# A minibinder against a Hahella acetyltransferase

The starting design, a 63-residue minibinder, had no reliably predicted position on its target, a histone acetyltransferase HPA2/related acetyltransferase from Hahella. Every structure and binding outcome described here came from computation, not experiment.

Target sequence: MSGEAEQMKFLCLKHTQADIARELYELFQSAYRVEAKLIGVEQFPPLRRTAADIMRSSTQFLGYRQVSRLVAAVEIERQGEWLSIHSLVVVPDMFRQGFANGLLEYVFTQSHQFGRAKGVKVSTAAVNAPAISLYERFGFRKVGENRTPEGISVVSFEALF

Starting design: MKKIRIRKYTFVDPENDLIKRMFVERVETDDSVGLKFLVIITDKNGKVLSVSRIFIRLPRRRQ

In silico complex, binder last:
Amino acid sequence: MSGEAEQMKFLCLKHTQADIARELYELFQSAYRVEAKLIGVEQFPPLRRTAADIMRSSTQFLGYRQVSRLVAAVEIERQGEWLSIHSLVVVPDMFRQGFANGLLEYVFTQSHQFGRAKGVKVSTAAVNAPAISLYERFGFRKVGENRTPEGISVVSFEALF
Amino acid sequence: MKKIRIRKYTFVDPENDLIKRMFVERVETDDSVGLKFLVIITDKNGKVLSVSRIFIRLPRRRQ
Repeated sequence: MSGEAEQMKFLCLKHTQADIARELYELFQSAYRVEAKLIGVEQFPPLRRTAADIMRSSTQFLGYRQVSRLVAAVEIERQGEWLSIHSLVVVPDMFRQGFANGLLEYVFTQSHQFGRAKGVKVSTAAVNAPAISLYERFGFRKVGENRTPEGISVVSFEALF
Repeated sequence: MKKIRIRKYTFVDPENDLIKRMFVERVETDDSVGLKFLVIITDKNGKVLSVSRIFIRLPRRRQ
């Protein structure tokens, strides 16, 4: 049967190393600046996260490098019976190349490696249509909506197994 | 004839000397999204440590 598999090679990132944390910081800055413009806010909380904050995080990071450039990453944490996605970012000029799909599929397999999770959680700005479309394609359901102090509407999603 | 796409991903964890290969087939219906995984984990020497088949089915939101 003819199937041409898309082959992508992802890396576990040692975010506690300063050079890796700086790469993650720069990736997050580039992606979140675009999101902040779409939302229309000057104070967008993800942009306040520093490389030092990333180095101290107890979460896991997985990323993809094109040549030497870190172009996509996911940050996850097991919280009780849930896997939480804290960040899922792709550099803006690399959209629609399957990086986010691969990272999400990896997150789903984590539910079977460390004891079966009940599901996966993620949140995004209500105006972030590309992210919402992605999560809905993967079977996430909207389970809530909140407003941040900066006036940003954030929708919460769950993929319940 | 539909083209079947099987996505292949490799995840490398050099600190633990593990390589995880994932083969993923996505199956959609009006009611659900299904993901069929074949997951092969090897050590640094290529020794197969596990082979797993995982199916995750997620219901779609009704409108």

## The binder's third and fourth strands

The first trial, L58E in strand 4, lowered predicted affinity and was dropped. Neither version settled into a credible pose, so no contact could explain the difference.

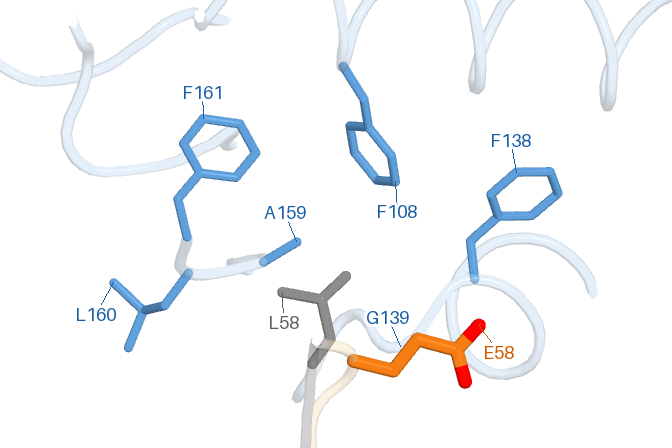
L58E near target F108, F138 and G139, with the old side chain gray, the new one orange and target residues blue. Throughout, dashed lines are the polar contacts of just the one model drawn; a bond that most other predictions lack is treated as absent in the text.

When introduced into strand 3, F37R improved predicted binding and gave a new best design. The binder now had a defined position, with R37 forming a salt bridge to target E105 and lying against target F108. Arginine probably suited this helix because it offers a charged tip for the acid and a long stem for the ring.

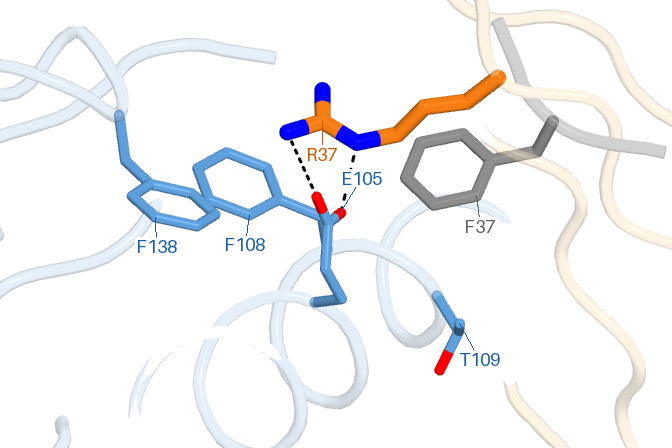
F37R with target E105, F108, T109 and F138.

When L58I was added, modelled binding improved again, and the substitution was kept. Leucine had only grazed target R137 and G139, whereas isoleucine packed against target F138 and G139. Branching closer to the backbone may have fitted this patch better.

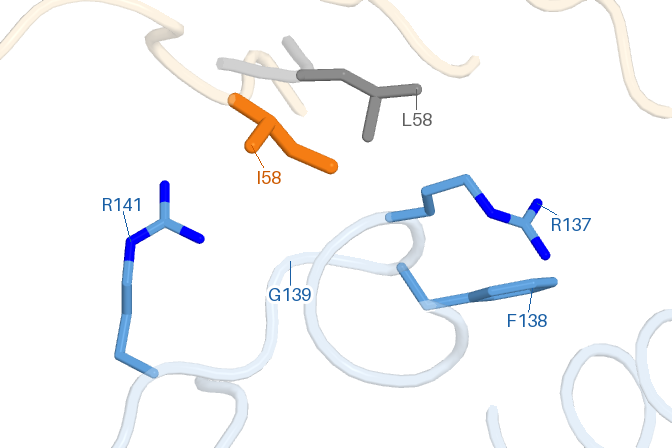
L58I with target R137, F138, G139 and R141.

## The surface around target T109

Computationally, the binder carrying F11L/I58V bound far less favorably than the best design so far. In strand 1, F11 had rested against target F10, L62, E105, Y106 and T109, while I58 had met target F138 and G139. With both side chains smaller, no reliable pose remained. Lost nonpolar packing was a plausible cause, though neither substitution could be blamed individually.

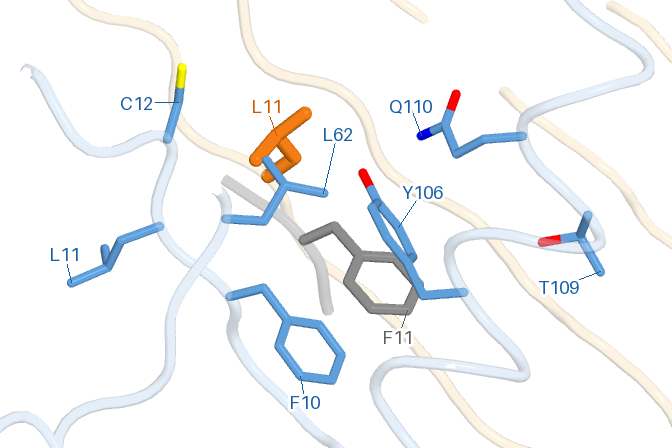
F11L with target F10, L62, Y106 and T109.

Swapped into strand 3, V39L boosted predicted binding and was carried forward. Both valine and leucine packed on target T109, and the longer leucine may have covered it more fully. The gain came even though binder K20 lost a hydrogen bond to target Q110 and binder M22 lost its packing on target E105.

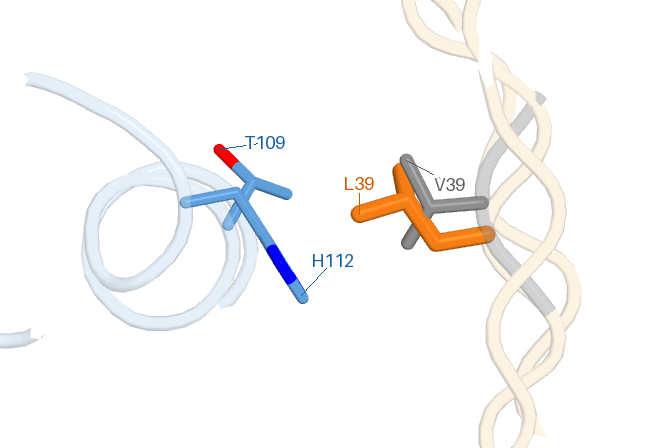
V39L with target T109 and H112.

Against the best design so far, R7I/K20R/L39E was predicted to make a far poorer binder, with no dependable pose. R7 in strand 1 had formed a salt bridge with target E6, K20 in strand 2 had brushed target T109, Q110 and Q113, and L39 had packed on target T109. Removing the salt bridge or putting a charge at a packing position could each have been costly, but the trial did not separate the substitutions.

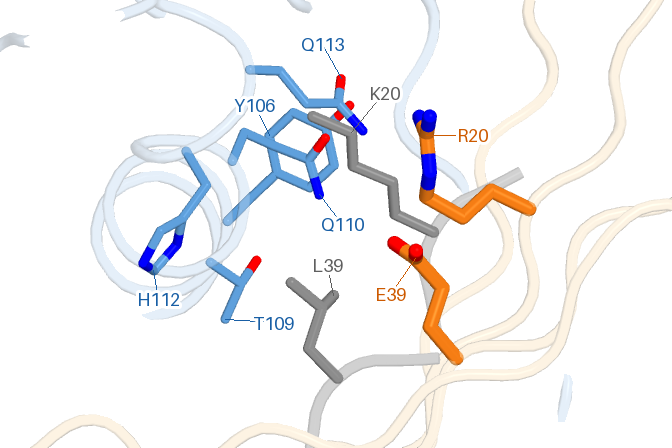
K20R and L39E with target Y106, T109, Q110, H112 and Q113.

## The target helix from E105 to Q113

R37F/I58M sharply lowered predicted affinity. The binder shifted: F37 lay on target E105 and T109, lacking arginine's salt bridge, and M58 met target F108 and F138. Binder R7 and Y9 picked up polar contacts with target E105, but binder F11 lost its packing on target E105 and T109. The loss was consistent with the earlier benefit of R37, although M58 may have contributed.

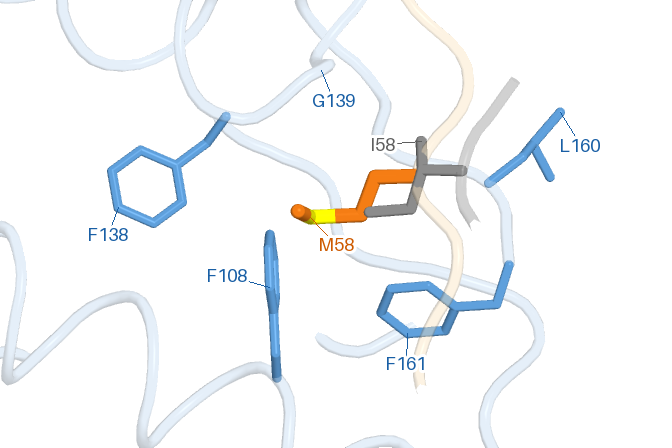
I58M with target F108, F138 and G139, the old binder laid onto the new pose.

When introduced together, K20L/P59K severely impaired modelled binding and left the pose unresolved. K20 had made only glancing contact with the target helix, and P59 in strand 4 had no steady partner, so the contacts explained little. Proline may have helped hold the end of its strand in shape.

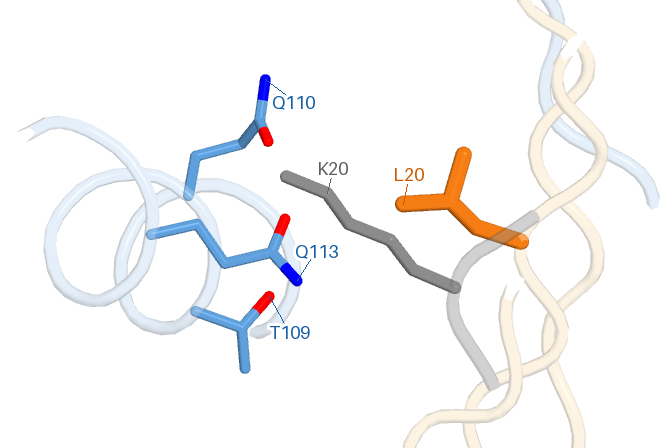
K20L with target T109, Q110 and Q113.

When M22L was introduced into strand 2, predicted binding held about steady, and the substitution was not kept. Methionine had packed on target T109, while leucine packed on target E105. Binder K20 gained a hydrogen bond to target T109 as binder F11 lost contact with it, suggesting a roughly even exchange.

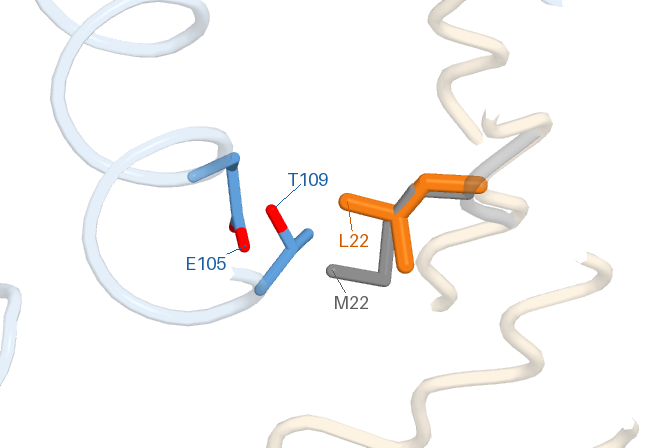
M22L with target E105 and T109.

Computationally, K20L/I56Q/R60K compared favorably with the best design so far and replaced it. L20 packed on target T109, which lysine had only skimmed, while binder M22 lost that contact. In strand 4, I56 had lacked a steady partner, but Q56 lay against target F108 and hydrogen-bonded to the backbone of target F138. Loop position 60 had no steady contact with either side chain. The tolerance of L20 here cast suspicion on P59K in the earlier pair.

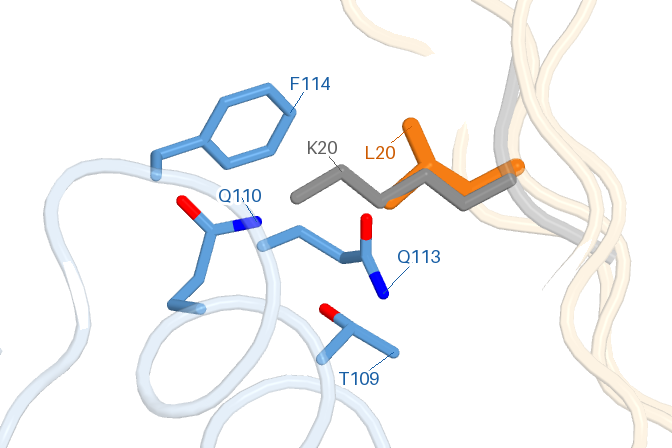
K20L with target T109, Q110, Q113 and F114.

## The binder's first strand and C-terminal end

Swapped into strand 1, K8I greatly impaired predicted binding, and the binder no longer had a trustworthy pose. Lysine had only brushed target A5 and E6, too little to explain such a loss. Its positive charge may have been useful near the target's acidic N-terminal segment.

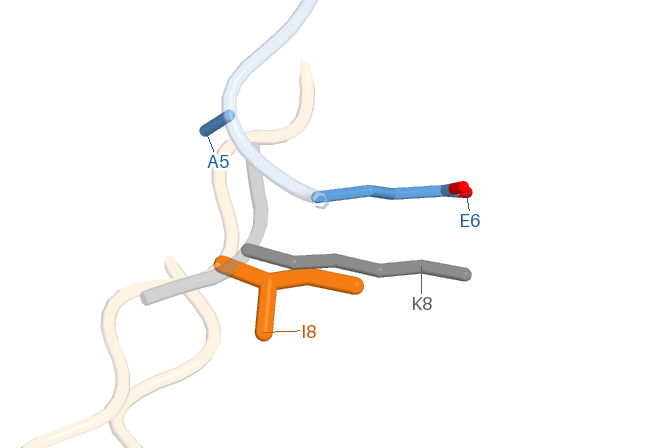
K8I with target A5 and E6, the variant laid onto the earlier design's pose.

D13P, further along that strand, was predicted to leave a far poorer binder. Aspartate had packed on target C12, which proline scarcely reached. Binder P14 moved from target L11 to C12, binder E15 lost its packing on target K14, and binder Q56 lost its packing on target F108. Proline's constrained backbone probably distorted the strand where it ran alongside the target.

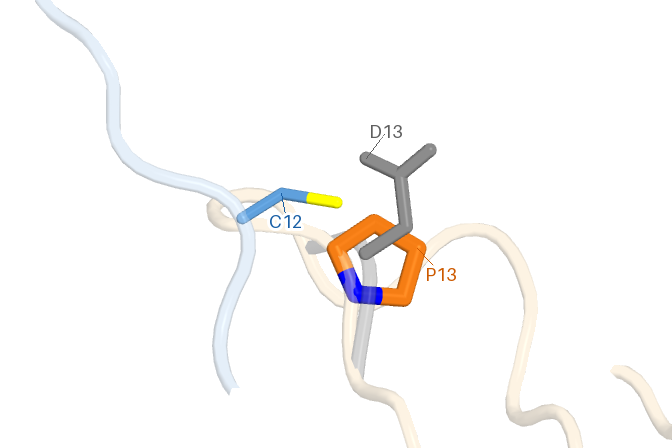
D13P with target C12.

R62K kept predicted affinity about the same and was not adopted. Neither side chain at this loop position touched the target steadily, and the positive charge was preserved, so little had apparently changed.

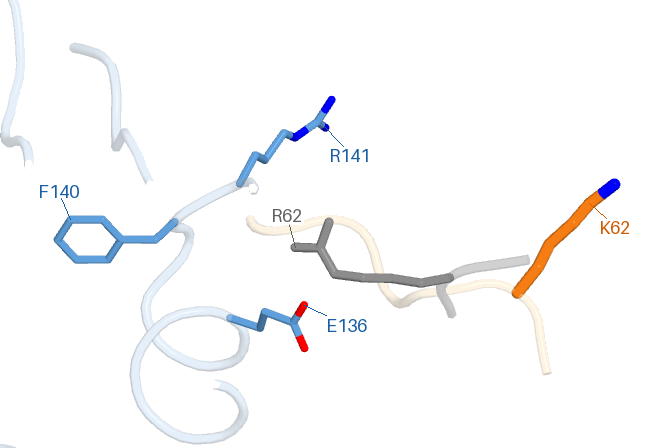
R62K near target E136, F140 and R141.

When introduced on its own, the reversion Q56I greatly weakened modelled binding and left no convincing pose. Isoleucine could not replace the hydrogen bond from glutamine's side chain to the backbone of target F138. Earlier designs had docked with I56, so the dependence on glutamine applied to this background, but it suggested that Q56 mattered in the earlier triple substitution.

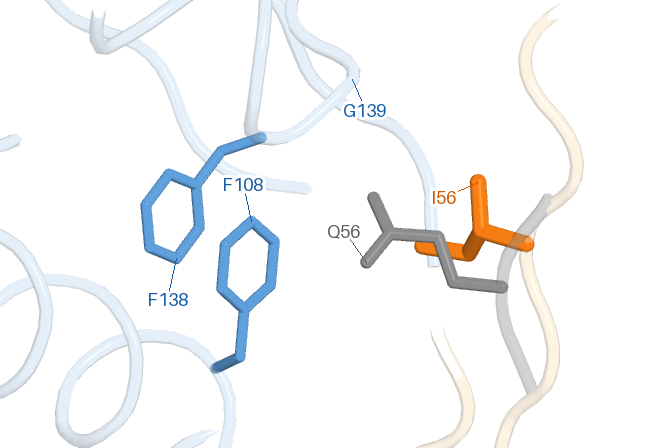
Q56I with target F108, F138 and G139.

When K8Y was introduced, predicted binding declined steeply. The binder moved, taking position 8 from the fringe of target A5 and E6 to pack on target P45 and P46 and form backbone hydrogen bonds with target H86 and S87. Binder F11 and L20 lost target T109, and binder E15 lost target K14. Both isoleucine and tyrosine had now fared badly here, suggesting that lysine helped favor the established pose.

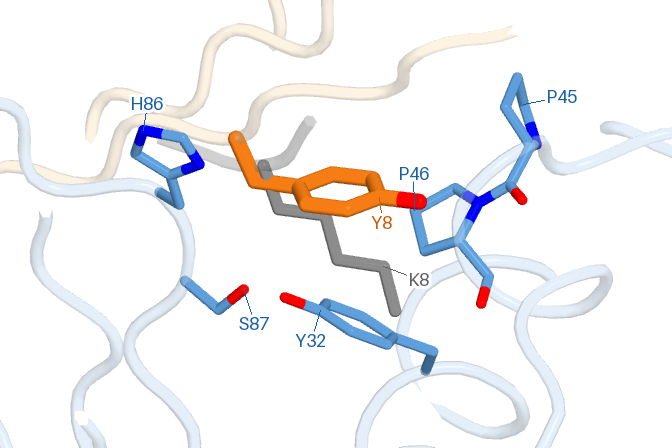
K8Y with target P45, P46, H86 and S87, the old binder laid onto the new pose.

## Binder strands 2 and 4 against the helix

Computationally, the binder carrying M22L/I54M bound better than the best design so far and was kept. L22 packed on target E105 and T109, which methionine had by then only grazed, while binder F11 and L20 lost their packing on target T109. In strand 4, M54 lay against target H112 as isoleucine had, perhaps fitting it better through greater flexibility. M22L alone had been neutral, but in a different background, so the gain could not be assigned to either substitution.

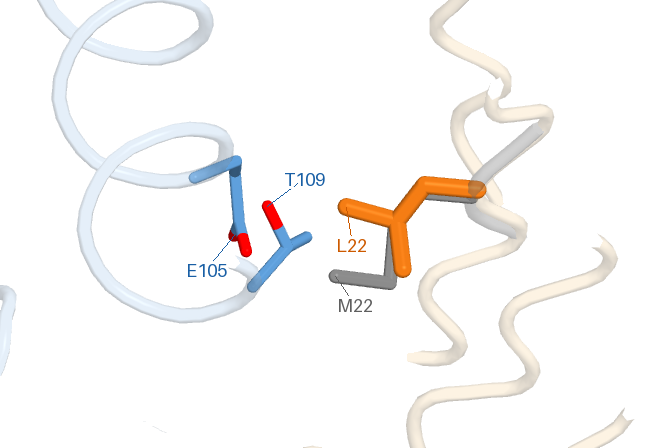
M22L with target E105 and T109.

## The assembled interface

That trial produced the overall best design, which carried K20L/M22L/F37R/V39L/I54M/I56Q/L58I/R60K. It had a confidently modelled interface and was predicted to bind far better than the start.

Final design: MKKIRIRKYTFVDPENDLILRLFVERVETDDSVGLKRLLIITDKNGKVLSVSRMFQRIPKRRQ

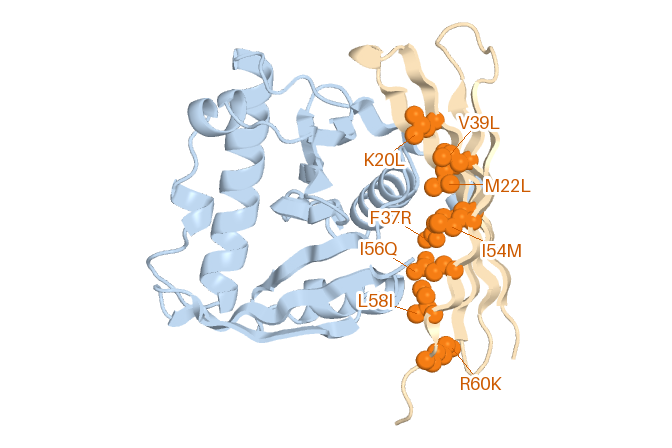
The final complex, with the target pale blue, the binder pale orange and side chains that differ from the start as orange spheres.

The predictions favored a binder that paired with the target's edge strand and covered the neighboring helix. Binder T10 and V12 made backbone hydrogen bonds along target M8, F10 and C12. Beside them, aromatic Y9 packed on target M8, G102 and E105, aromatic F11 packed on target F10, L62, E105 and Y106, and acidic E15 formed a salt bridge with target K14.

Along the helix, the models favored arginine at binder position 37 for target E105 and F108, and nonpolar side chains at 22, 39 and 54 for target T109 and H112. Near target F138, they favored glutamine at 56 to hydrogen-bond with the backbone and isoleucine at 58 for packing.

The predictions argued against isoleucine or tyrosine in place of binder K8, proline at 13, and a return to isoleucine at 56. Shrinking F11 and I58, placing an acid at 39 and replacing P59 also looked unfavorable, although these were tested only in combinations.